User: What surface does this nanobody cover on its target, a GNAT family N-acetyltransferase from the Parcubacteria group?

Target: MEEKMTVQVSRFTTQTLRISSWREGCEVGHAYLYIMTNDLHDAPFGLVEDVFVEDQYRNQGVGHELMIKLMSLSKQAGVYKLIATSRDDGTRQSVHDWYERLGFKKYGVEFRIDIK

Starting nanobody: QVQLQESGGGSVQAGGSLKLSCAASGRGVSRNFMGWFRQAPGQDREFVATILFLPPGIYADSVKGRFTISRDNAKNTGYLQMNSLKPEDTAVYYCAAGRGAGLRTVEEYDYWGQGTQVTVSS

Predicted complex (target, then binder):
């Protein structure tokens, strides 16, 4: 009866950057870069989230501009990998093709649970 | 496990400039944020600036606009450019590295250099 389970929590710092593209004083697109660490790796890793371009500016290079800057910042930060996610429900093939043209490779699957 | 070595300290007249360097080595150096603290005689160590992995840095109010922190992750080296120096900037400057959540407090930094003296004369 004297056995106890102990759970401990250690904290690590992240840096989050919002990258935005502007035309004539209006923001027309954005993307988020999370730079994250843990003590199992000698360098941080990056995660891409929420790449967005306003509809009327689609296919004008705004998304590419955002991702090139994001990838440059990732290299500058010294990350050992950069992760992007996209739905795998058949509606996102052009996004998947675009990521592959940028040099990403399909690697694994994303599991999602919504927290209430 | 991370070793830090400061350089670039010295004496300068008020209004002058100095650039400090902090060479970092060891395992996991790239996953740490880097900061600068200073200590005048008889005082506690005082936060000066810190930088995560990318600019911009975070600064103490007393140095904001005059000091710029930067790092070169490929060289594992941090820098503190100090402009418009004042006599009250006279102190030993310490480079620090850490991974904690609080960026402005001594307790959040795990590794420290031995310090470099900066003296600003009027």
């Amino acid at each position: 009866m004297e056995e106890k389970m102990t759970v401990q929590v250690s904290r690590f710092t992240t840096q989050t950057l919002r990258i935005s593209s502007w035309r004539e004083g209006c923001e027309v697109g954005h993307a988020y870069l999370y730079i994250m660490t843990n003590d199992l790796h000698d360098a941080p890793f990056g995660l891409v989230e929420d790449v967005f371009v306003e509809d009327q500016y689609r296919n004008q290079g705004v998304g590419h501009e955002l991702m090139i800057k994001l990838m440059s910042l990732s290299k500058q930060a010294g990350v050992y990998k950069l992760i992007a996610t996209s739905r795998d429900d058949g509606t996102r093939q052009s996004v998947h093709d675009w990521y592959e043209r940028l040099g990403f490779k399909k690697y694994g699957v994303e599991f999602r649970i919504d927290i209430k | 496990q991370v070793q830090l070595q400061e350089s670039g300290g010295g004496s300068v007249q008020a209004g002058g400039s100095l650039k400090l360097s902090c060479a970092a080595s060891g395992r996991g150096v790239s996953r740490n944020f880097m900061g600068w603290f200073r200590q005048a005689p008889g005082q506690d160590r005082e936060f000066v600036a810190t930088i995560l992995f990318l600019p911009p840095g975070i600064y103490a109010d007393s140095v904001k606009g005059r000091f710029t922190i930067s790092r070169d992750n490929a060289k594992n080296t941090g820098y503190l450019q100090m402009n418009s120096l004042k006599p009250e900037d006279t102190a030993v400057y310490y480079c620090a590295a850490g991974r904690g959540a609080g960026l402005r407090t001594v307790e959040e930094y795990d590794y420290w250099g031995q310090g470099t003296q900066v003296t600003v004369s009027s």

Expert: It covers a largely nonpolar patch, where the target's strand residues Leu17 and Ile35 meet helix residues Leu73 and Ala77. Nearby lie the target's Thr13, Gln15 and a loop carrying acidic Asp39 and Asp42. The nanobody's CDR2 sits over the patch, CDR1 faces the acidic loop, and CDR3 reaches target Phe12 and Thr13.

All structures and binding outcomes here come from computation, not measurement. Numbering is sequential along each chain, with no antibody scheme.

User: With this nanobody as the parent, what do arginine 27 to lysine and leucine 52 to asparagine do?

Expert: They are predicted to weaken binding. In CDR2, Leu52 rests against target Thr13 and Gln15, while Asn52 keeps only Gln15, and the binder's Gly100 loses its hydrogen bond to Thr13. CDR1 position 27 grazes target Asp42 either way, so the loss may center on Thr13.

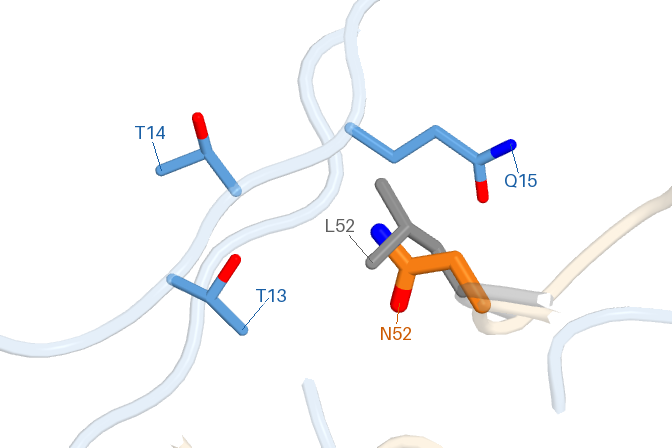
Leucine 52 to asparagine near target Thr13, Thr14 and Gln15, with the old side chain gray, the new one orange and target residues blue. Dashes in these pictures mark polar contacts in a single prediction; a bond that most other predictions lack is treated as absent in the text.

User: What about arginine 27 to isoleucine, glycine 28 to leucine and leucine 52 to tyrosine?

Expert: Predicted binding weakens, and no reliable pose emerges. The variant puts nonpolar groups near target Asp42 and a ring where Leu52 meets Thr13 and Gln15, but the cause cannot be traced.

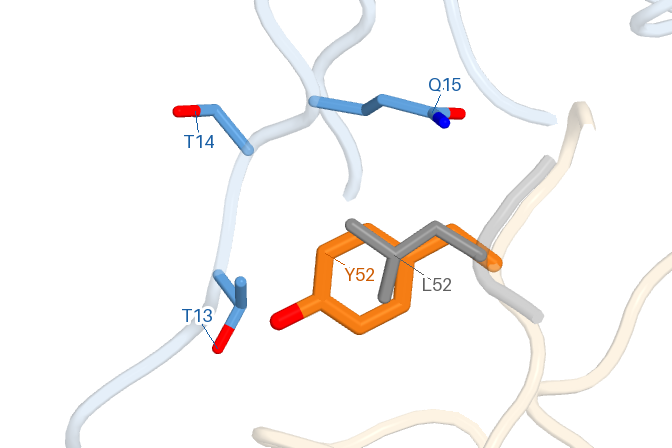
Leucine 52 to tyrosine beside target Thr13, Thr14 and Gln15.

User: And phenylalanine 53 to tyrosine with leucine 54 to isoleucine?

Expert: Binding is predicted to stay about level. Tyr53 trades target Thr37 for Ala77, and Ile54 gives up Ile35 but still meets Leu17, Leu73, Gln76 and Ala77. Both CDR2 residues keep their backbone hydrogen bonds to target Gln15, so the fit seems largely preserved.

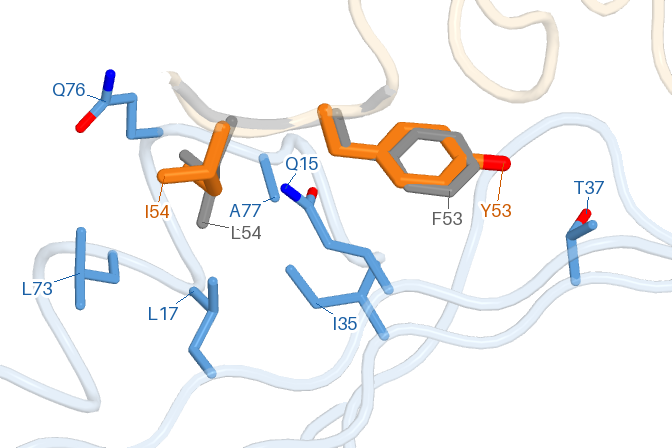
Leucine 54 to isoleucine and phenylalanine 53 to tyrosine among target Gln15, Leu17, Ile35, Thr37 and Ala77.

User: How do serine 30 to leucine and arginine 99 to isoleucine fare?

Expert: This pair is predicted to strengthen binding and becomes the parent. In CDR3, Ile99 keeps arginine's contact with target Phe12 and backbone bond to Thr13, and adds Thr37 and Asp39. Leu30 lies against target Ala43, as serine does. The binder's Arg31 exchanges its Asp42 salt bridge for hydrogen bonds to target Thr37 and Asp39. Better nonpolar packing may explain the gain, though neither substitution is isolated.

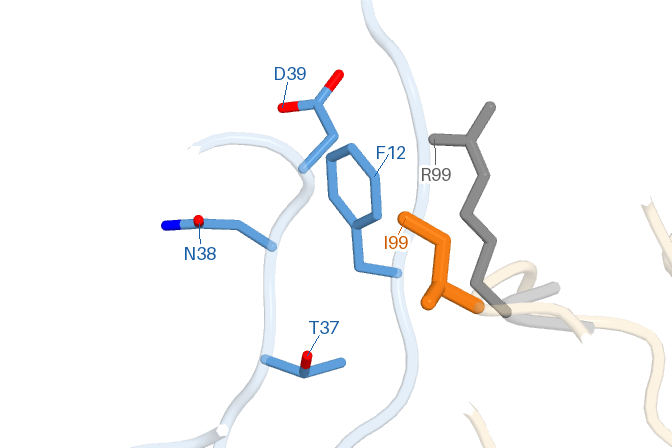
Arginine 99 to isoleucine near target Phe12, Thr37, Asn38 and Asp39.

User: What comes of leucine 30 to alanine, leucine 52 to glutamine and alanine 101 to serine?

Expert: Predicted binding hardly changes, and the parent stays. Ala30 only skims target Ala43, Gln52 keeps Gln15 but not Thr13, and position 101 remains peripheral. New hydrogen bonds, from binder Gly28 to target Asp42 and binder Asn32 to target Thr13, may offset the losses.

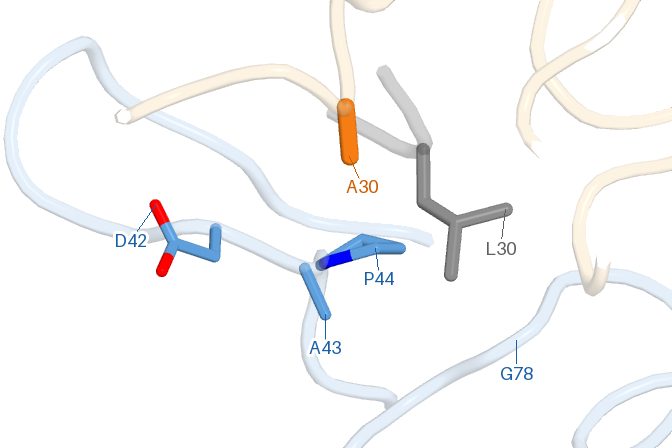
Leucine 30 to alanine beside target Asp42, Ala43, Pro44 and Gly78.

User: Suppose we take leucine 54 to glutamine and alanine 101 to tyrosine?

Expert: That is predicted to weaken binding greatly, leaving no dependable pose. Leu54 nestles among target Leu17, Ile35, Leu73 and Ala77, where a polar amide would probably shed water without finding partners. Tyrosine's bulk near target Arg11 to Thr13 could also contribute.

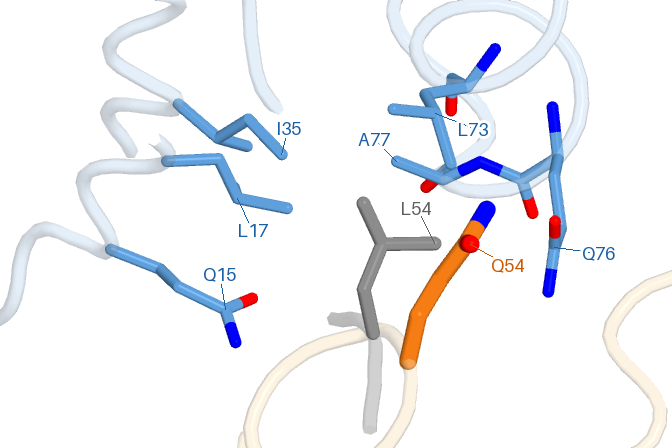
Leucine 54 to glutamine near target Leu17, Ile35 and Leu73, with the variant laid onto the parent's pose.

User: And leucine 52 to threonine with phenylalanine 53 to histidine?

Expert: The prediction is weaker binding. Thr52 hydrogen-bonds to target Gln15 and His53 to target Thr37, but these replace packing against Thr13, Gln15 and Thr37. Since exposed polar groups already bond with water, the new bonds may not repay that loss.

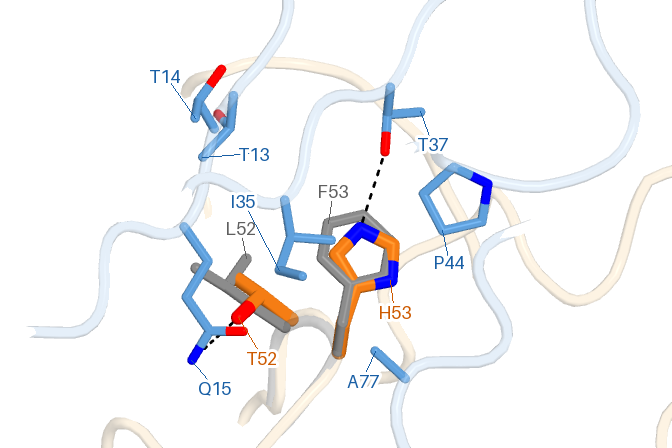
Phenylalanine 53 to histidine and leucine 52 to threonine near target Thr13, Gln15, Ile35 and Thr37.

User: What about arginine 31 to methionine and phenylalanine 53 to tyrosine?

Expert: They leave predicted binding roughly unchanged. Met31 abandons arginine's hydrogen bonds along the target's Thr37 to Asp42 stretch. Tyr53 loses its backbone bond to target Gln15 but gains Ala77 and a hydrogen bond to Thr37, while binder Leu30 bonds to the Asp42 backbone. These gains may compensate.

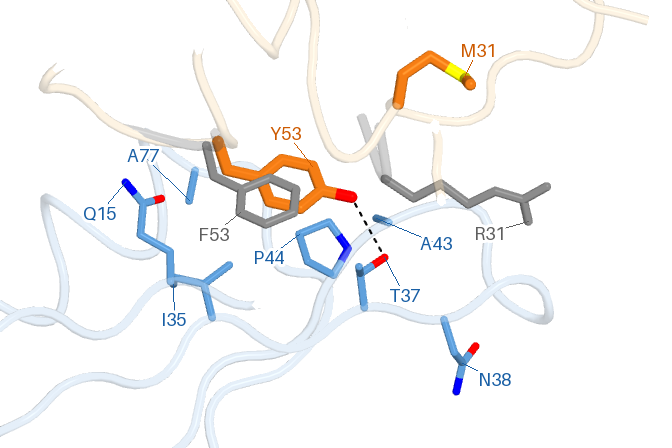
Phenylalanine 53 to tyrosine and arginine 31 to methionine near target Ile35, Thr37, Asn38 and Ala77.

User: How about glycine 28 to leucine and leucine 52 to methionine?

Expert: Binding is predicted to weaken. Met52 adds target Thr14 to leucine's contacts, but Leu28 finds no lasting partner, and binder Arg31 loses its bonds to target Thr37 and Asp39. Replacing flexible glycine may disturb CDR1.

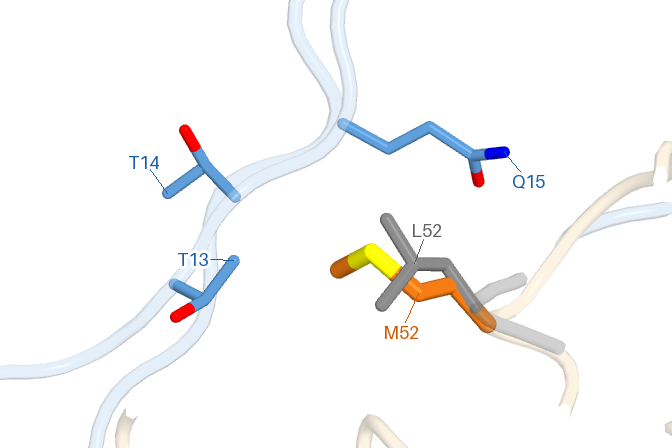
Leucine 52 to methionine beside target Thr13, Thr14 and Gln15.

User: What if we combine leucine 52 to glutamine, phenylalanine 53 to tyrosine and leucine 54 to isoleucine?

Expert: Together they are predicted to strengthen binding, giving a new parent. Gln52 leans on target Gln15 alone, Tyr53 again swaps Thr37 for Ala77, and Ile54 stays in the nonpolar patch. Binder Asn32 gains hydrogen bonds to target Thr13 and Thr14, and Gly28 to Asp42, although Arg31 loses bonds and Arg27 its salt bridge. Each substitution also appears in a neutral variant, so the benefit may depend on context.

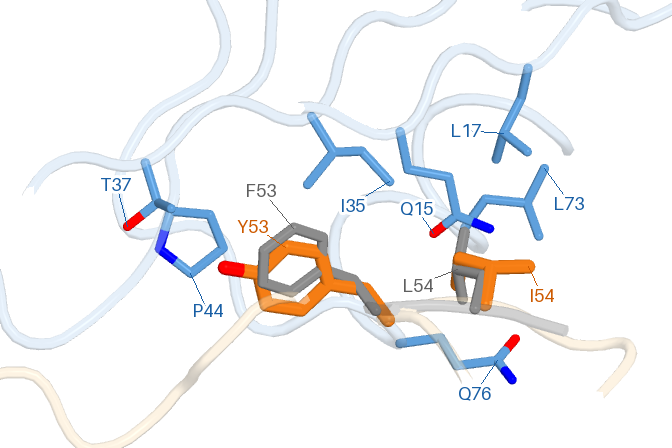
Leucine 54 to isoleucine and phenylalanine 53 to tyrosine near target Gln15, Leu17, Ile35, Pro44 and Leu73.

User: From there, what do leucine 30 to serine and tyrosine 53 to phenylalanine do?

Expert: These reversions are predicted to weaken binding. Ser30 still bonds to the target's Asp42 backbone but lacks leucine's packing against Ala43 and Pro44. Phe53 keeps tyrosine's contacts and adds target Thr37, so position 30 is the likelier cause, along with binder Asn32 losing its hydrogen bonds.

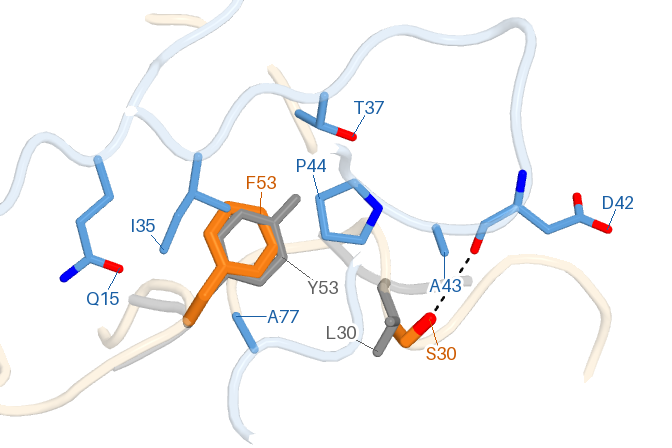
Tyrosine 53 to phenylalanine and leucine 30 to serine near target Thr37, Asp42, Ala43 and Pro44.

User: And glycine 28 to alanine, valine 29 to alanine and isoleucine 54 to tryptophan?

Expert: Predicted binding weakens sharply, and the nanobody shifts. Trp54 keeps isoleucine's partners and adds target Ile35, yet the framework's Asn73 loses its bond to target Gln76. Ala28 trades a bond to target Asp42 for contact with Ala43, and Ala29 sits clear. Tryptophan may be too large here, though the CDR1 substitutions could share responsibility.

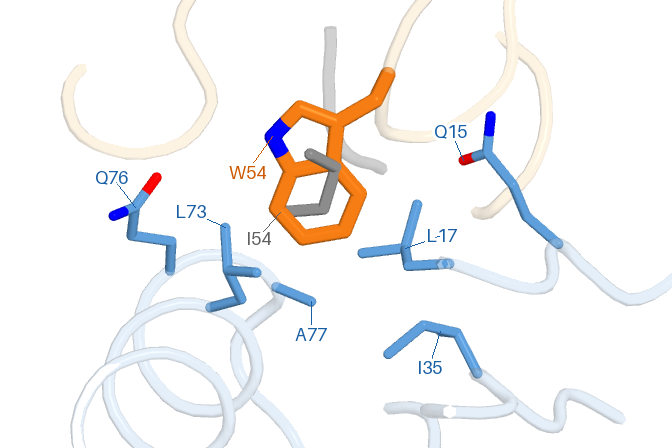
Isoleucine 54 to tryptophan among target Leu17, Ile35, Leu73, Gln76 and Ala77.

User: What follows from leucine 30 to glycine, glutamine 52 to leucine and isoleucine 99 to arginine?

Expert: Weaker binding is predicted. Leu52 regains target Thr13, but Gly30 has no side chain to cover Ala43 and Pro44. Arg99 merely brushes target Phe12 and loses isoleucine's backbone bonds to Thr13. This again suggests that the leucine and isoleucine pair at 30 and 99 helps.

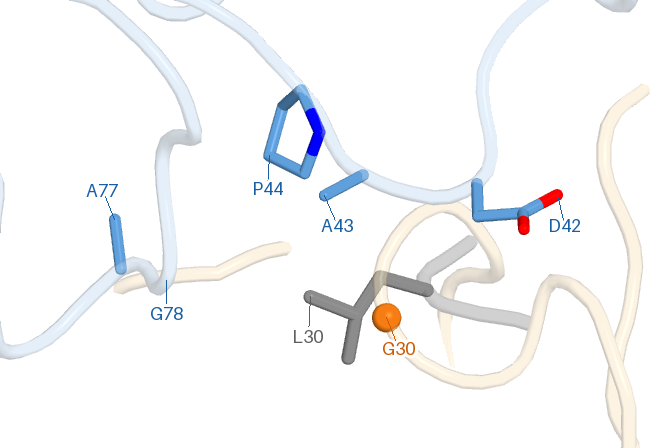
Leucine 30 to glycine beside target Asp42, Ala43 and Pro44.

User: What about asparagine 32 to tyrosine and tyrosine 53 to tryptophan?

Expert: The variant is predicted to strengthen binding and takes over as parent. Trp53 retains target Ile35, Pro44 and Ala77 while spreading onto Thr13, Gln15 and Thr37. Tyr32 forfeits asparagine's hydrogen bonds and makes no stable contact, but binder Arg27 forms a salt bridge to target Asp42 and Arg31 rebonds to Thr37 and Asp39. The broader ring plausibly drives the gain, though it is not tested alone.

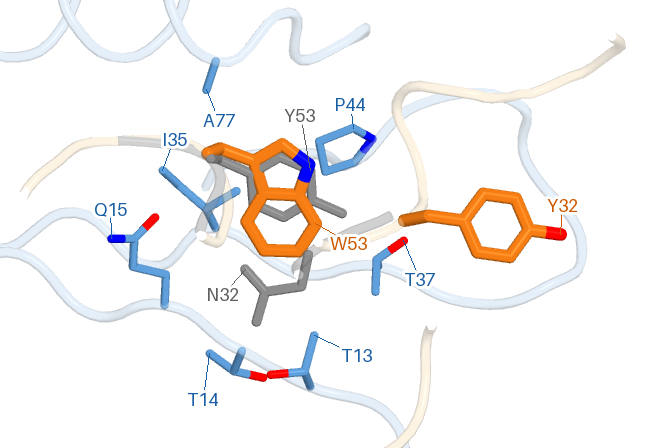
Tyrosine 53 to tryptophan and asparagine 32 to tyrosine near target Thr13, Gln15, Ile35, Thr37 and Pro44.

User: How do valine 29 to proline, arginine 31 to phenylalanine and leucine 103 to methionine fare?

Expert: They are predicted to weaken binding severely, with a displaced pose. None of the new residues holds onto the target, and Arg31's hydrogen bonds and salt bridge to target Asp42 vanish. Because methionine is tolerated at 31 in an earlier parent, losing arginine may not be the whole explanation; the ring or the rigid proline could distort CDR1.

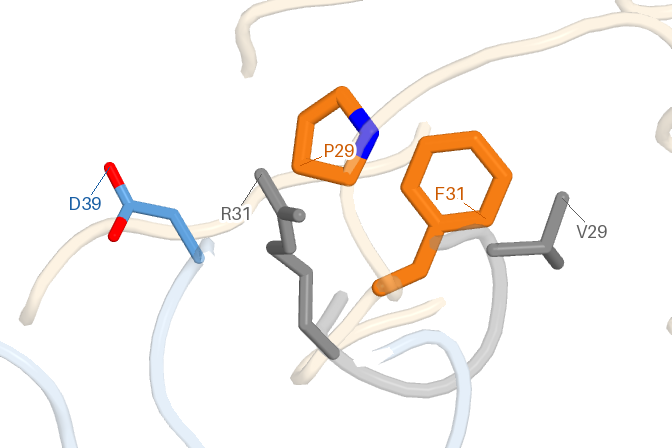
Arginine 31 to phenylalanine and valine 29 to proline near target Asp39, with the parent laid onto the new pose.

User: And tryptophan 53 to leucine with glycine 100 to tryptophan?

Expert: A large weakening of binding is predicted. Leu53 keeps only target Ala77 and the backbone bond to Gln15, probably being too small to span the surface. Trp100 gains no lasting contact where glycine skirts target Arg11 to Thr13, and its bulk may add to the loss.

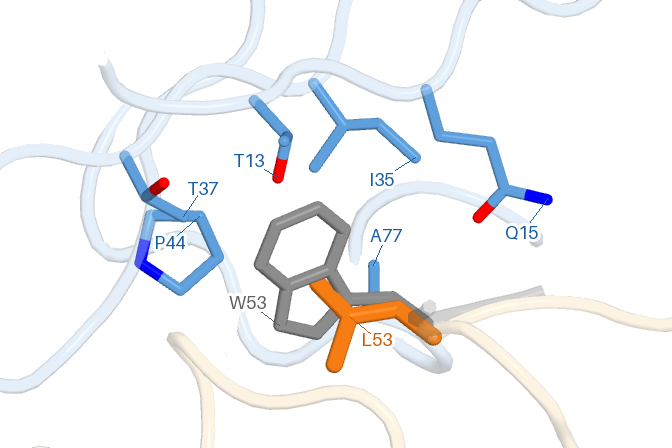
Tryptophan 53 to leucine near target Thr13, Gln15, Ile35, Thr37, Pro44 and Ala77.

User: What about threonine 105 to serine and valine 106 to leucine?

Expert: Predicted binding is essentially unaffected, so the parent stays. Neither CDR3 position engages the target before or after, which likely explains the tolerance.

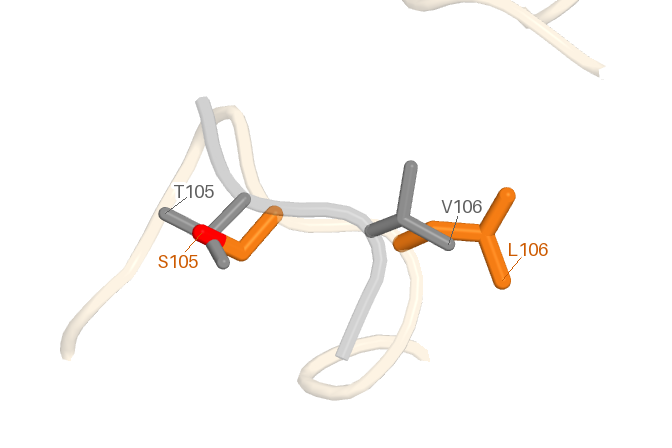
Threonine 105 to serine and valine 106 to leucine, with no target residue close enough to draw.

User: Which design comes out best overall?

Expert: The one carrying Leu30, Tyr32, Gln52, Trp53, Ile54 and Ile99. It is predicted to bind far more strongly than the start, with moderate confidence in the modelled interface.

Final nanobody: QVQLQESGGGSVQAGGSLKLSCAASGRGVLRYFMGWFRQAPGQDREFVATIQWIPPGIYADSVKGRFTISRDNAKNTGYLQMNSLKPEDTAVYYCAAGIGAGLRTVEEYDYWGQGTQVTVSS

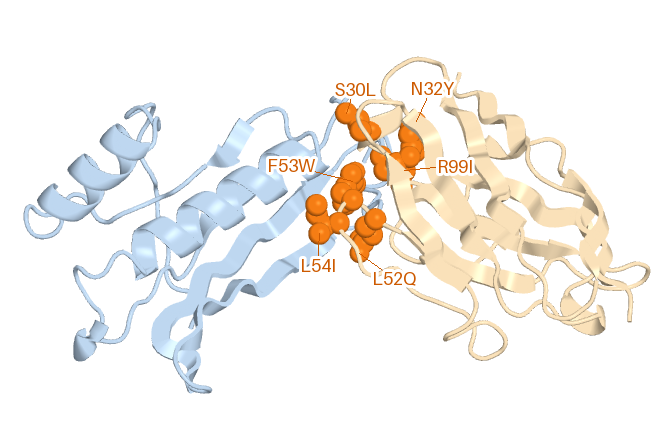
The final complex, with the target pale blue, the nanobody pale orange and side chains that differ from the start as orange spheres.

User: So what does this target want from a binder?

Expert: The predictions favor a CDR2 anchor, with the backbone at 53 and 54 hydrogen-bonded to target Gln15. Position 53 suits a broad aromatic across target Ile35, Thr37 and Pro44, and 54 suits leucine or isoleucine against Leu17, Leu73 and Ala77. Beside them, Gln52 bonds to target Thr13 and Thr14 in the final model.

On the flanks, they favor nonpolar side chains, with leucine at 30 over target Ala43 and isoleucine at 99 against Phe12. Arg27 and Arg31 complement the acidic loop, although Arg31 appears replaceable in one setting.

Predicted binding is weaker in variants with glutamine or tryptophan at 54, histidine or leucine at 53, a replacement for Gly28, proline at 29 with phenylalanine at 31, or large rings at 100 or 101. Each comes with other substitutions, so these are choices to avoid provisionally.